A phenylalanine on a beta strand, surrounded by small and aliphatic side chains, marked this site on the molybdopterin synthase sulfur carrier subunit of Halteria grandinella. An acidic loop lay toward one side and a helical lysine toward the other. The binder was a nanobody, numbered here sequentially along its chain. All structures and binding effects below came from computation, not experiment.

Target sequence: MASQTRRPVKLLYFASAKEFLGNLPSEDYALDDSIKTGADLIKSVKQRHADNTNFIAILDRSMIAINDEYVYELATVVLKGGEEVAIIPPISGG

Starting nanobody: QVQLQESGGGLVQAGGSLRLSCAASGNTFSISLMGWYRQAPGKEREFVAAIFTSGRSFYADSVKGRFTISRDNAKNTVYLQMNSLKPEDTAVYYCASIDDGYWGQGTQVTVSS

In silico complex, binder last:
Amino acid sequence: MASQTRRPVKLLYFASAKEFLGNLPSEDYALDDSIKTGADLIKSVKQRHADNTNFIAILDRSMIAINDEYVYELATVVLKGGEEVAIIPPISGG
Amino acid sequence: QVQLQESGGGLVQAGGSLRLSCAASGNTFSISLMGWYRQAPGKEREFVAAIFTSGRSFYADSVKGRFTISRDNAKNTVYLQMNSLKPEDTAVYYCASIDDGYWGQGTQVTVSS
């Protein structure tokens, strides 16, 4: 492992995203060399949970905020390590 | 569970301003990420703005530059300052605890041209 391994990002799960992961509110998520952008990160998270179809469906509909910015185009955000990545699903209700 | 009470809605002319408030009470453990959503007649609820306990906030594109979300953590209260209001901002505005996916009862905002 190279000495330049980036620090993990912190994934923050809210509402149904948290619930479909067994009430997991957050995790540190390692950034291997295949994960360069926000899009790579979300693809990796989907692959890790590929058999959890409810979580995948919610993740596809979720707003993603990286640090303090809502990210419209995940591929445009290059991950440096140590970011907080909030996964904010639509709120069901009413 | 948390109880959310919105206030501050009303009728306003286009170009005007309103300030919405949302007081959280009961079990306030789950209010680390609070937000505002809105629902116009015949449309789905849509995201407006959210704010973390830290003050970090983010907005839907349609309201950036016009709306400001803020919070007073000591009072468990979240605010939405709405400036330069347009008729398309007409909706019921809901305060939400995004942590657990709960809504308040909503407050009507009507923007007349």

In the starting model, the binder's L33, F58 and I98 covered a hydrophobic patch including the target's F14, A65 and I88. Binder R56 paired with target E84, the backbone of binder D99 bonded to target A15, and framework residues lay against target M63, Y72 and I91. Each mutant was compared with its parent, the best design up to that point.

Our model estimated that S57T, in CDR2, diminished binding. The serine had only grazed the target's D68, and the mutant could not be docked reliably. Branching close to the backbone may have disturbed the loop, but the contacts offered no explanation.

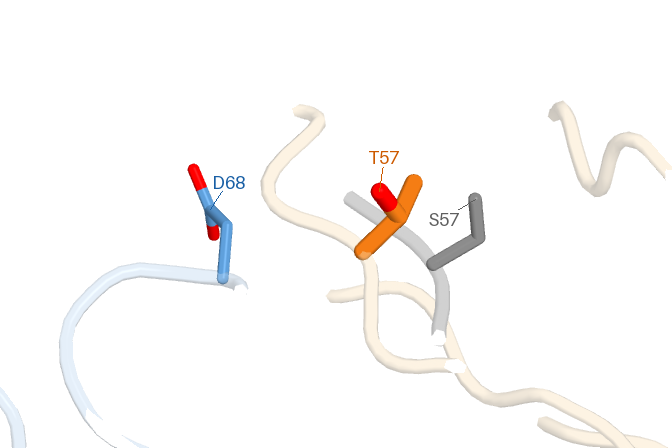
S57T near target D68, with the old side chain gray, the new one orange and target residues blue. Dashes in these pictures mark polar contacts in a single prediction; the text goes by what most predictions agree on, which may be fewer bonds.

The predicted outcome of S57R with F58R was a large loss, again without a dependable pose. The CDR2 ring at 58 had rested on the target's A65, Y70 and I88. A charged side chain plausibly suited that nonpolar surface poorly, although the swaps were not separated.

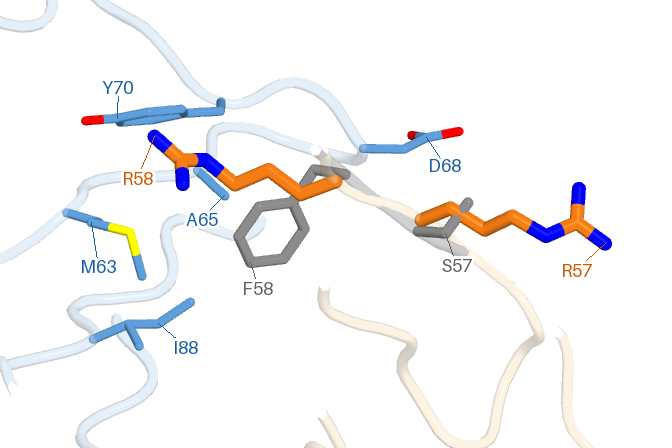
F58R and S57R laid onto the parent's pose, with target M63, A65, D68, Y70 and I88.

The S32T, I98L form was predicted to grip the target more tightly and became the parent. Position 32, in CDR1, still only brushed target F14. In CDR3, isoleucine had packed against target I88 and I91, whereas leucine kept I91 and formed a backbone hydrogen bond with target A15. Binder F58 lost touch with target Y70. Leucine perhaps let CDR3 settle better, though neither swap was tested alone.

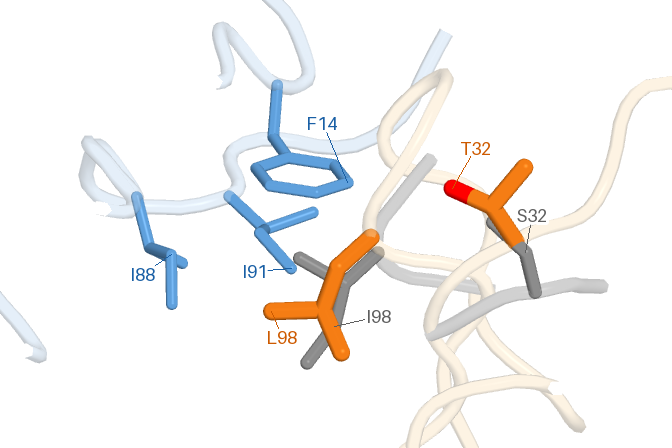
I98L and S32T with target F14, I88 and I91.

Incorporating R56Y, L98E and D99Q was expected to reduce affinity sharply, and no reliable pose emerged. The swaps removed a CDR2 arginine paired with target D68, put a charge where leucine had met target I91, and replaced an aspartate that lay on target F14 and bonded through its backbone to A15 and K18. Any of these could have mattered.

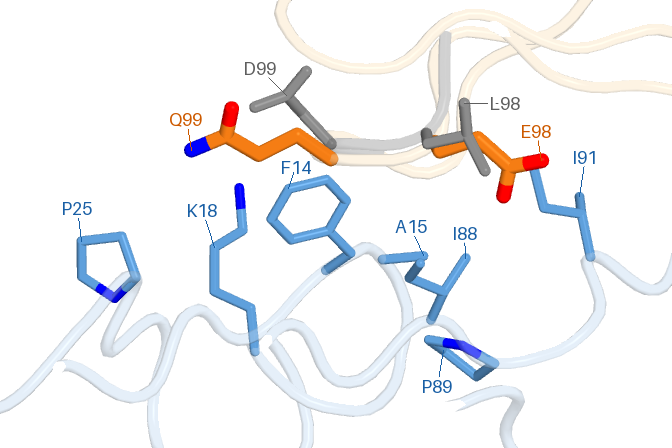
D99Q and L98E with nearby target residues, including F14, A15, K18 and I91.

The model estimated that A96V with D99E, both in CDR3, greatly weakened binding, leaving the pose uncertain. Alanine had scarcely reached target I91, and glutamate preserved the charge at 99. Extra bulk at either position might have displaced the loop from target F14 and A15.

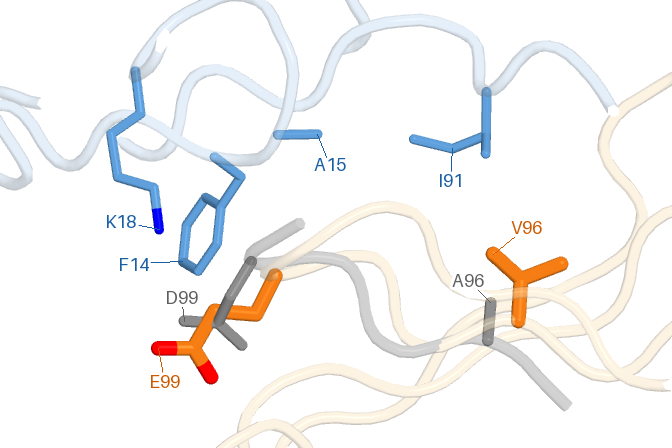
D99E and A96V with target F14, A15, K18 and I91.

For T32D with D100W, the computed outcome was a loss. Position 32 gave up its faint contact with target F14. In CDR3, tryptophan packed against target K18, where aspartate had formed a salt bridge. Binder K64 gained a bridge to target E69, which apparently did not compensate.

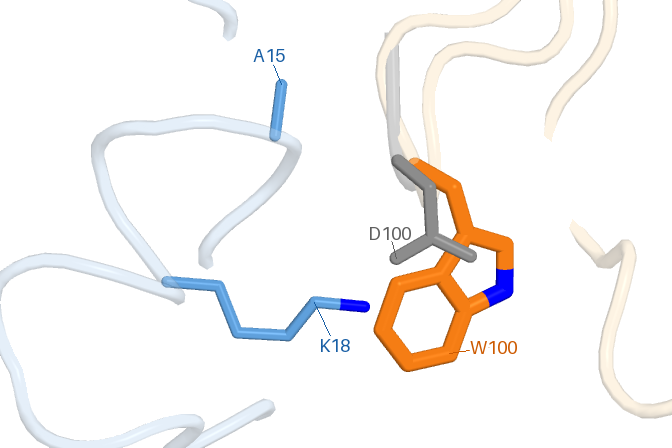
D100W with target A15 and K18.

The S57T, D99V form was modelled as gripping less tightly and had no trustworthy pose. Valine replaced the aspartate beside target F14, A15 and K18, but S57T, near target D68, had already been unfavorable alone, so valine's share was unclear.

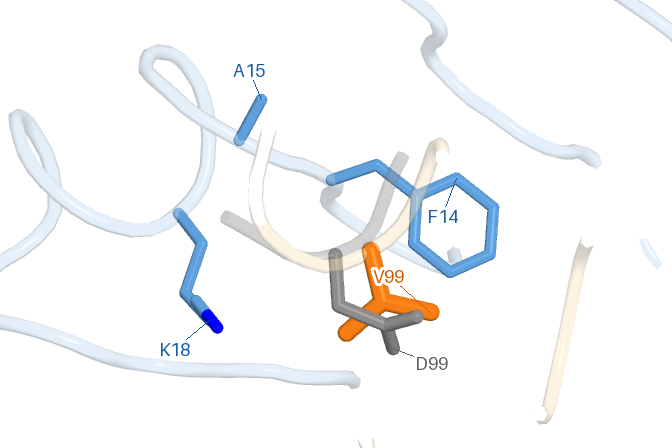
D99V with target F14, A15 and K18.

Incorporating F52Y was predicted to boost affinity, and this CDR2 swap was kept. Phenylalanine had hovered at the edge of the target's L12, F14, D68 and A86, while tyrosine packed against L12. Target E69 also gained packing from binder F58 and a salt bridge from binder K64. The hydroxyl may have suited this border between nonpolar and acidic surface, although no hydrogen bond to the target was seen.

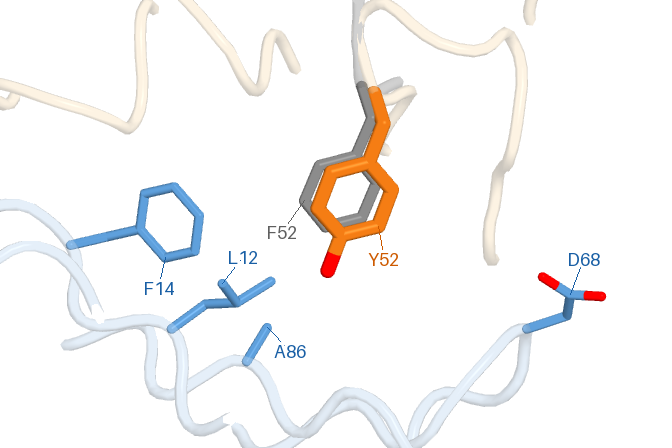
F52Y with target L12, F14, D68 and A86.

Our model estimated that L33Y, F58V and D100V together diminished binding severely, with no dependable pose. Binder L33, in CDR1, had fitted against target F14 and I88, where tyrosine was perhaps too large. The valines removed the ring covering target A65, E69, Y70 and I88 and the charge facing target K18.

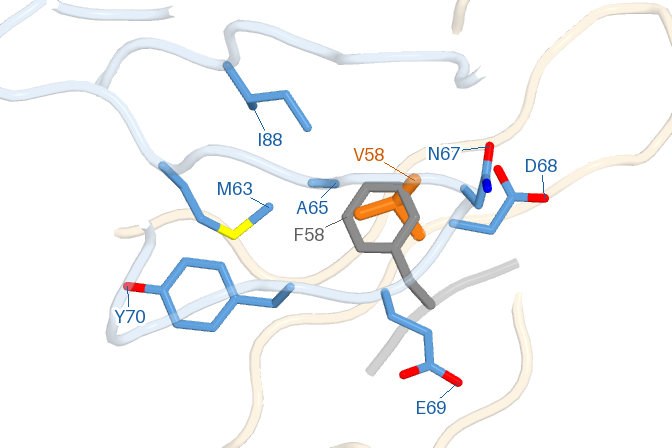
F58V with nearby target residues, including A65, E69, Y70 and I88.

The predicted result of S57Y with G101M was a large loss. Tyrosine merely grazed target D68, as serine had. Methionine packed against target A15 and I91, which the CDR3 glycine had hardly reached. However, binder L98 lost I91, and binder W103 lost a hydrogen bond to the backbone of target S92, suggesting that the new bulk displaced its neighbors.

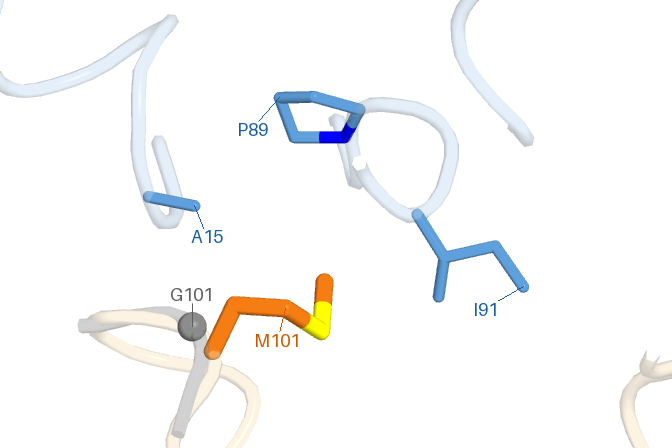
G101M with target A15, P89 and I91.

The F58S, Y59D form was expected to hold the target far less tightly and could not be placed reliably. Binder Y59 had only skimmed target Y70, so losing the broadly packed ring at 58 seemed the likelier cause. An added negative charge near the target's D68 and E69 could also have hurt.

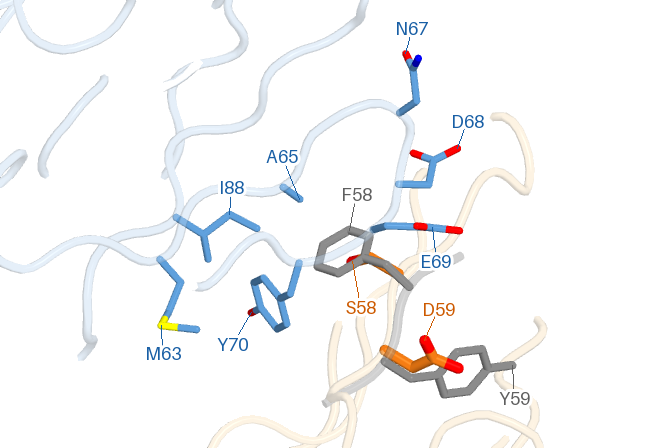
F58S and Y59D with nearby target residues, including A65, D68, E69, Y70 and I88.

Introducing T32I, R56K and D99G was computed to reduce affinity greatly. Position 32 stayed marginal. Lysine still lay against target D68 but lacked arginine's salt bridges to D68 and E84, perhaps because it was shorter and lacked the forked tip. Glycine kept the backbone bond to target A15 but lost F14 and K18. Binder F58 gained target D68, while binder Y52, L98 and D100 lost their links to target L12, A15 and K18, respectively.

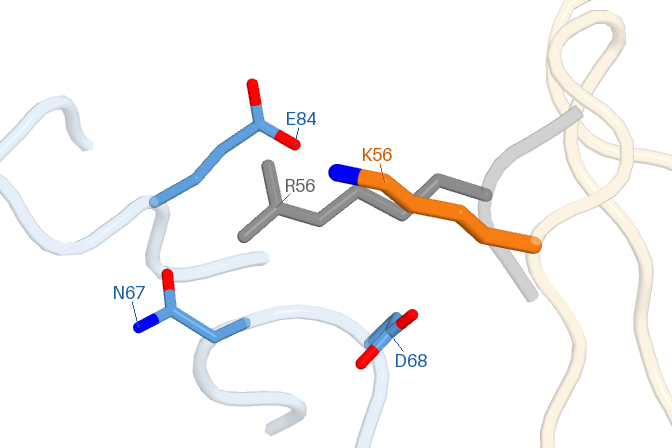
R56K with target N67, D68 and E84.

The model estimated that T53S, S57H and Y59R, all in CDR2, improved binding, and this mutant became the parent. Position 53 still made no lasting contact, and 57 and 59 still only brushed target D68 and Y70. Binder F58 added packing on D68. Arginine might have complemented the acidic loop from a distance, but the direct contacts explained little.

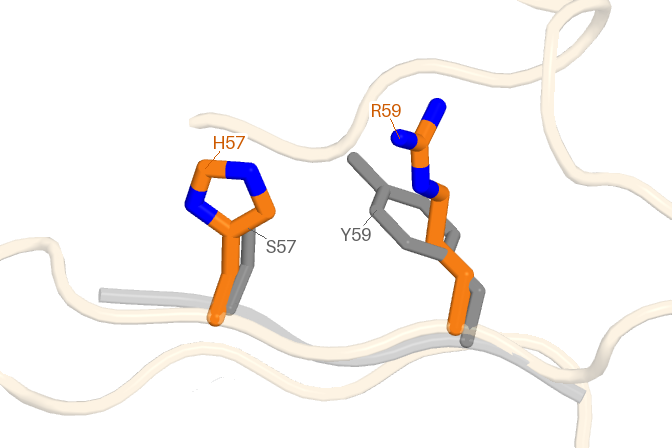
S57H and Y59R, with no target residue close enough to be drawn.

For Y52S with Y102I, the predicted outcome was a steep loss, with no reliable pose. Serine removed the ring resting on target L12, whereas the CDR3 tyrosine had only skimmed target I91. That pointed toward position 52 without isolating it.

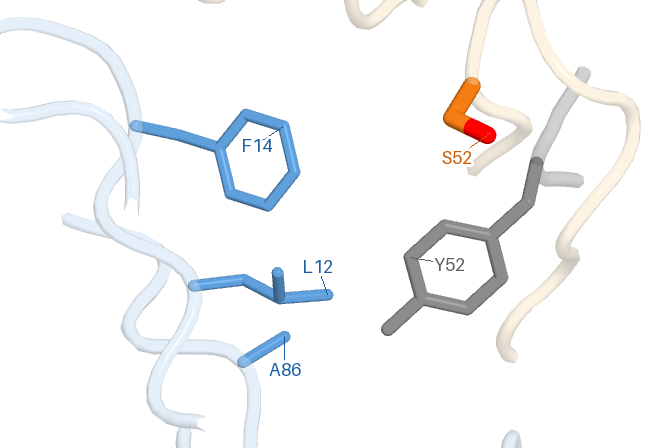
Y52S with target L12, F14 and A86.

The S30G, Y52F, L98I form was predicted to grip much less tightly. Position 30, in CDR1, made no stable contact either way. The restored F52 and I98 kept their predecessors' packing and added target F14, and binder Y37 gained target I91. Yet position 98 lost its backbone bond to target A15, and binder D99 lost its bond to target K18. The extra packing seemingly counted for less than those hydrogen bonds.

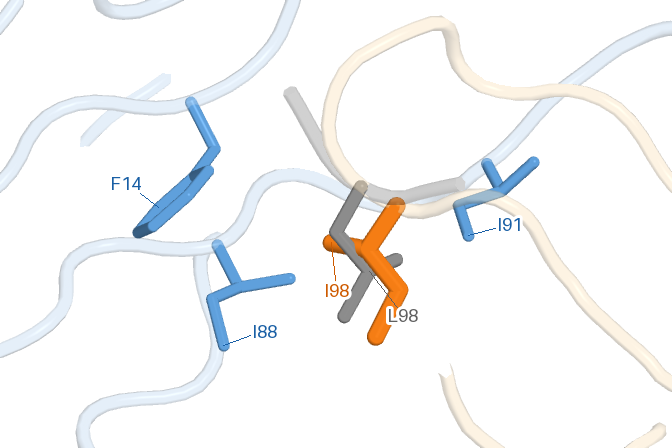
L98I with target F14, I88 and I91.

Incorporating L98Y and D100I was expected to reduce affinity. Tyrosine retained leucine's contacts with target A15, I88 and I91 and also reached M63. Isoleucine lost the salt bridge to target K18 and found no stable replacement, making it the more likely cause.

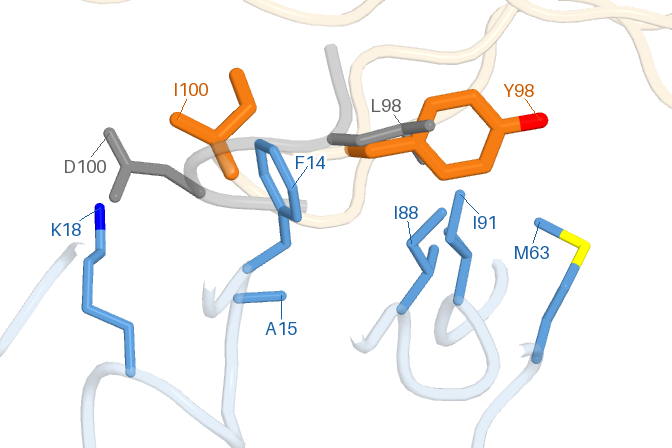
L98Y and D100I with target F14, A15, K18, M63, I88 and I91.

The best design carried S32T, F52Y, T53S, S57H, Y59R and I98L. It was predicted to bind far better than the start, with moderate confidence in the modelled interface.

Final nanobody: QVQLQESGGGLVQAGGSLRLSCAASGNTFSITLMGWYRQAPGKEREFVAAIYSSGRHFRADSVKGRFTISRDNAKNTVYLQMNSLKPEDTAVYYCASLDDGYWGQGTQVTVSS

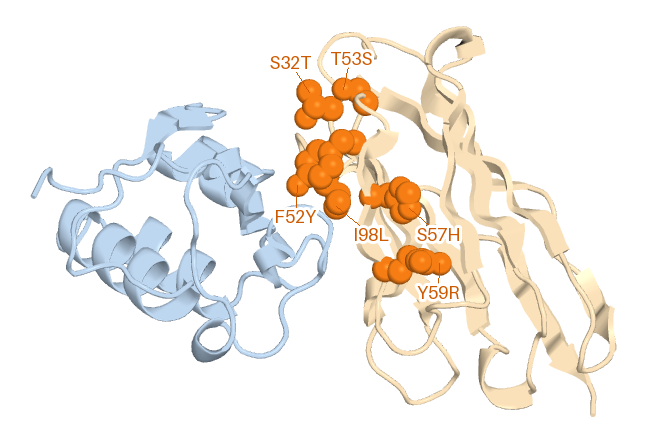
The final complex, with the target pale blue, the binder pale orange and side chains that differ from the start as orange spheres.

The predictions favored a nonpolar center flanked by matched charges, although most positions were only varied in combination. The center used binder L33 on target F14 and I88, an aromatic ring at 58 over target A65, Y70 and I88, tyrosine at 52 on target L12, and leucine at 98 on target I88 and I91. The target's acidic D68, E84 and E69 were met by binder R56 and K64, and its K18 by binder D100. The backbones of binder L98 and D99 held target A15, while framework F47, D61 and W103 covered target M63, Y72 and I91.

The models argued against threonine at binder position 57. Less directly, they disfavored shrinking the rings at 52 or 58, replacing R56, D99 or D100, and adding bulk at 101. New packing did not pay off in mutants that also lost CDR3's hydrogen bonds or its salt bridge.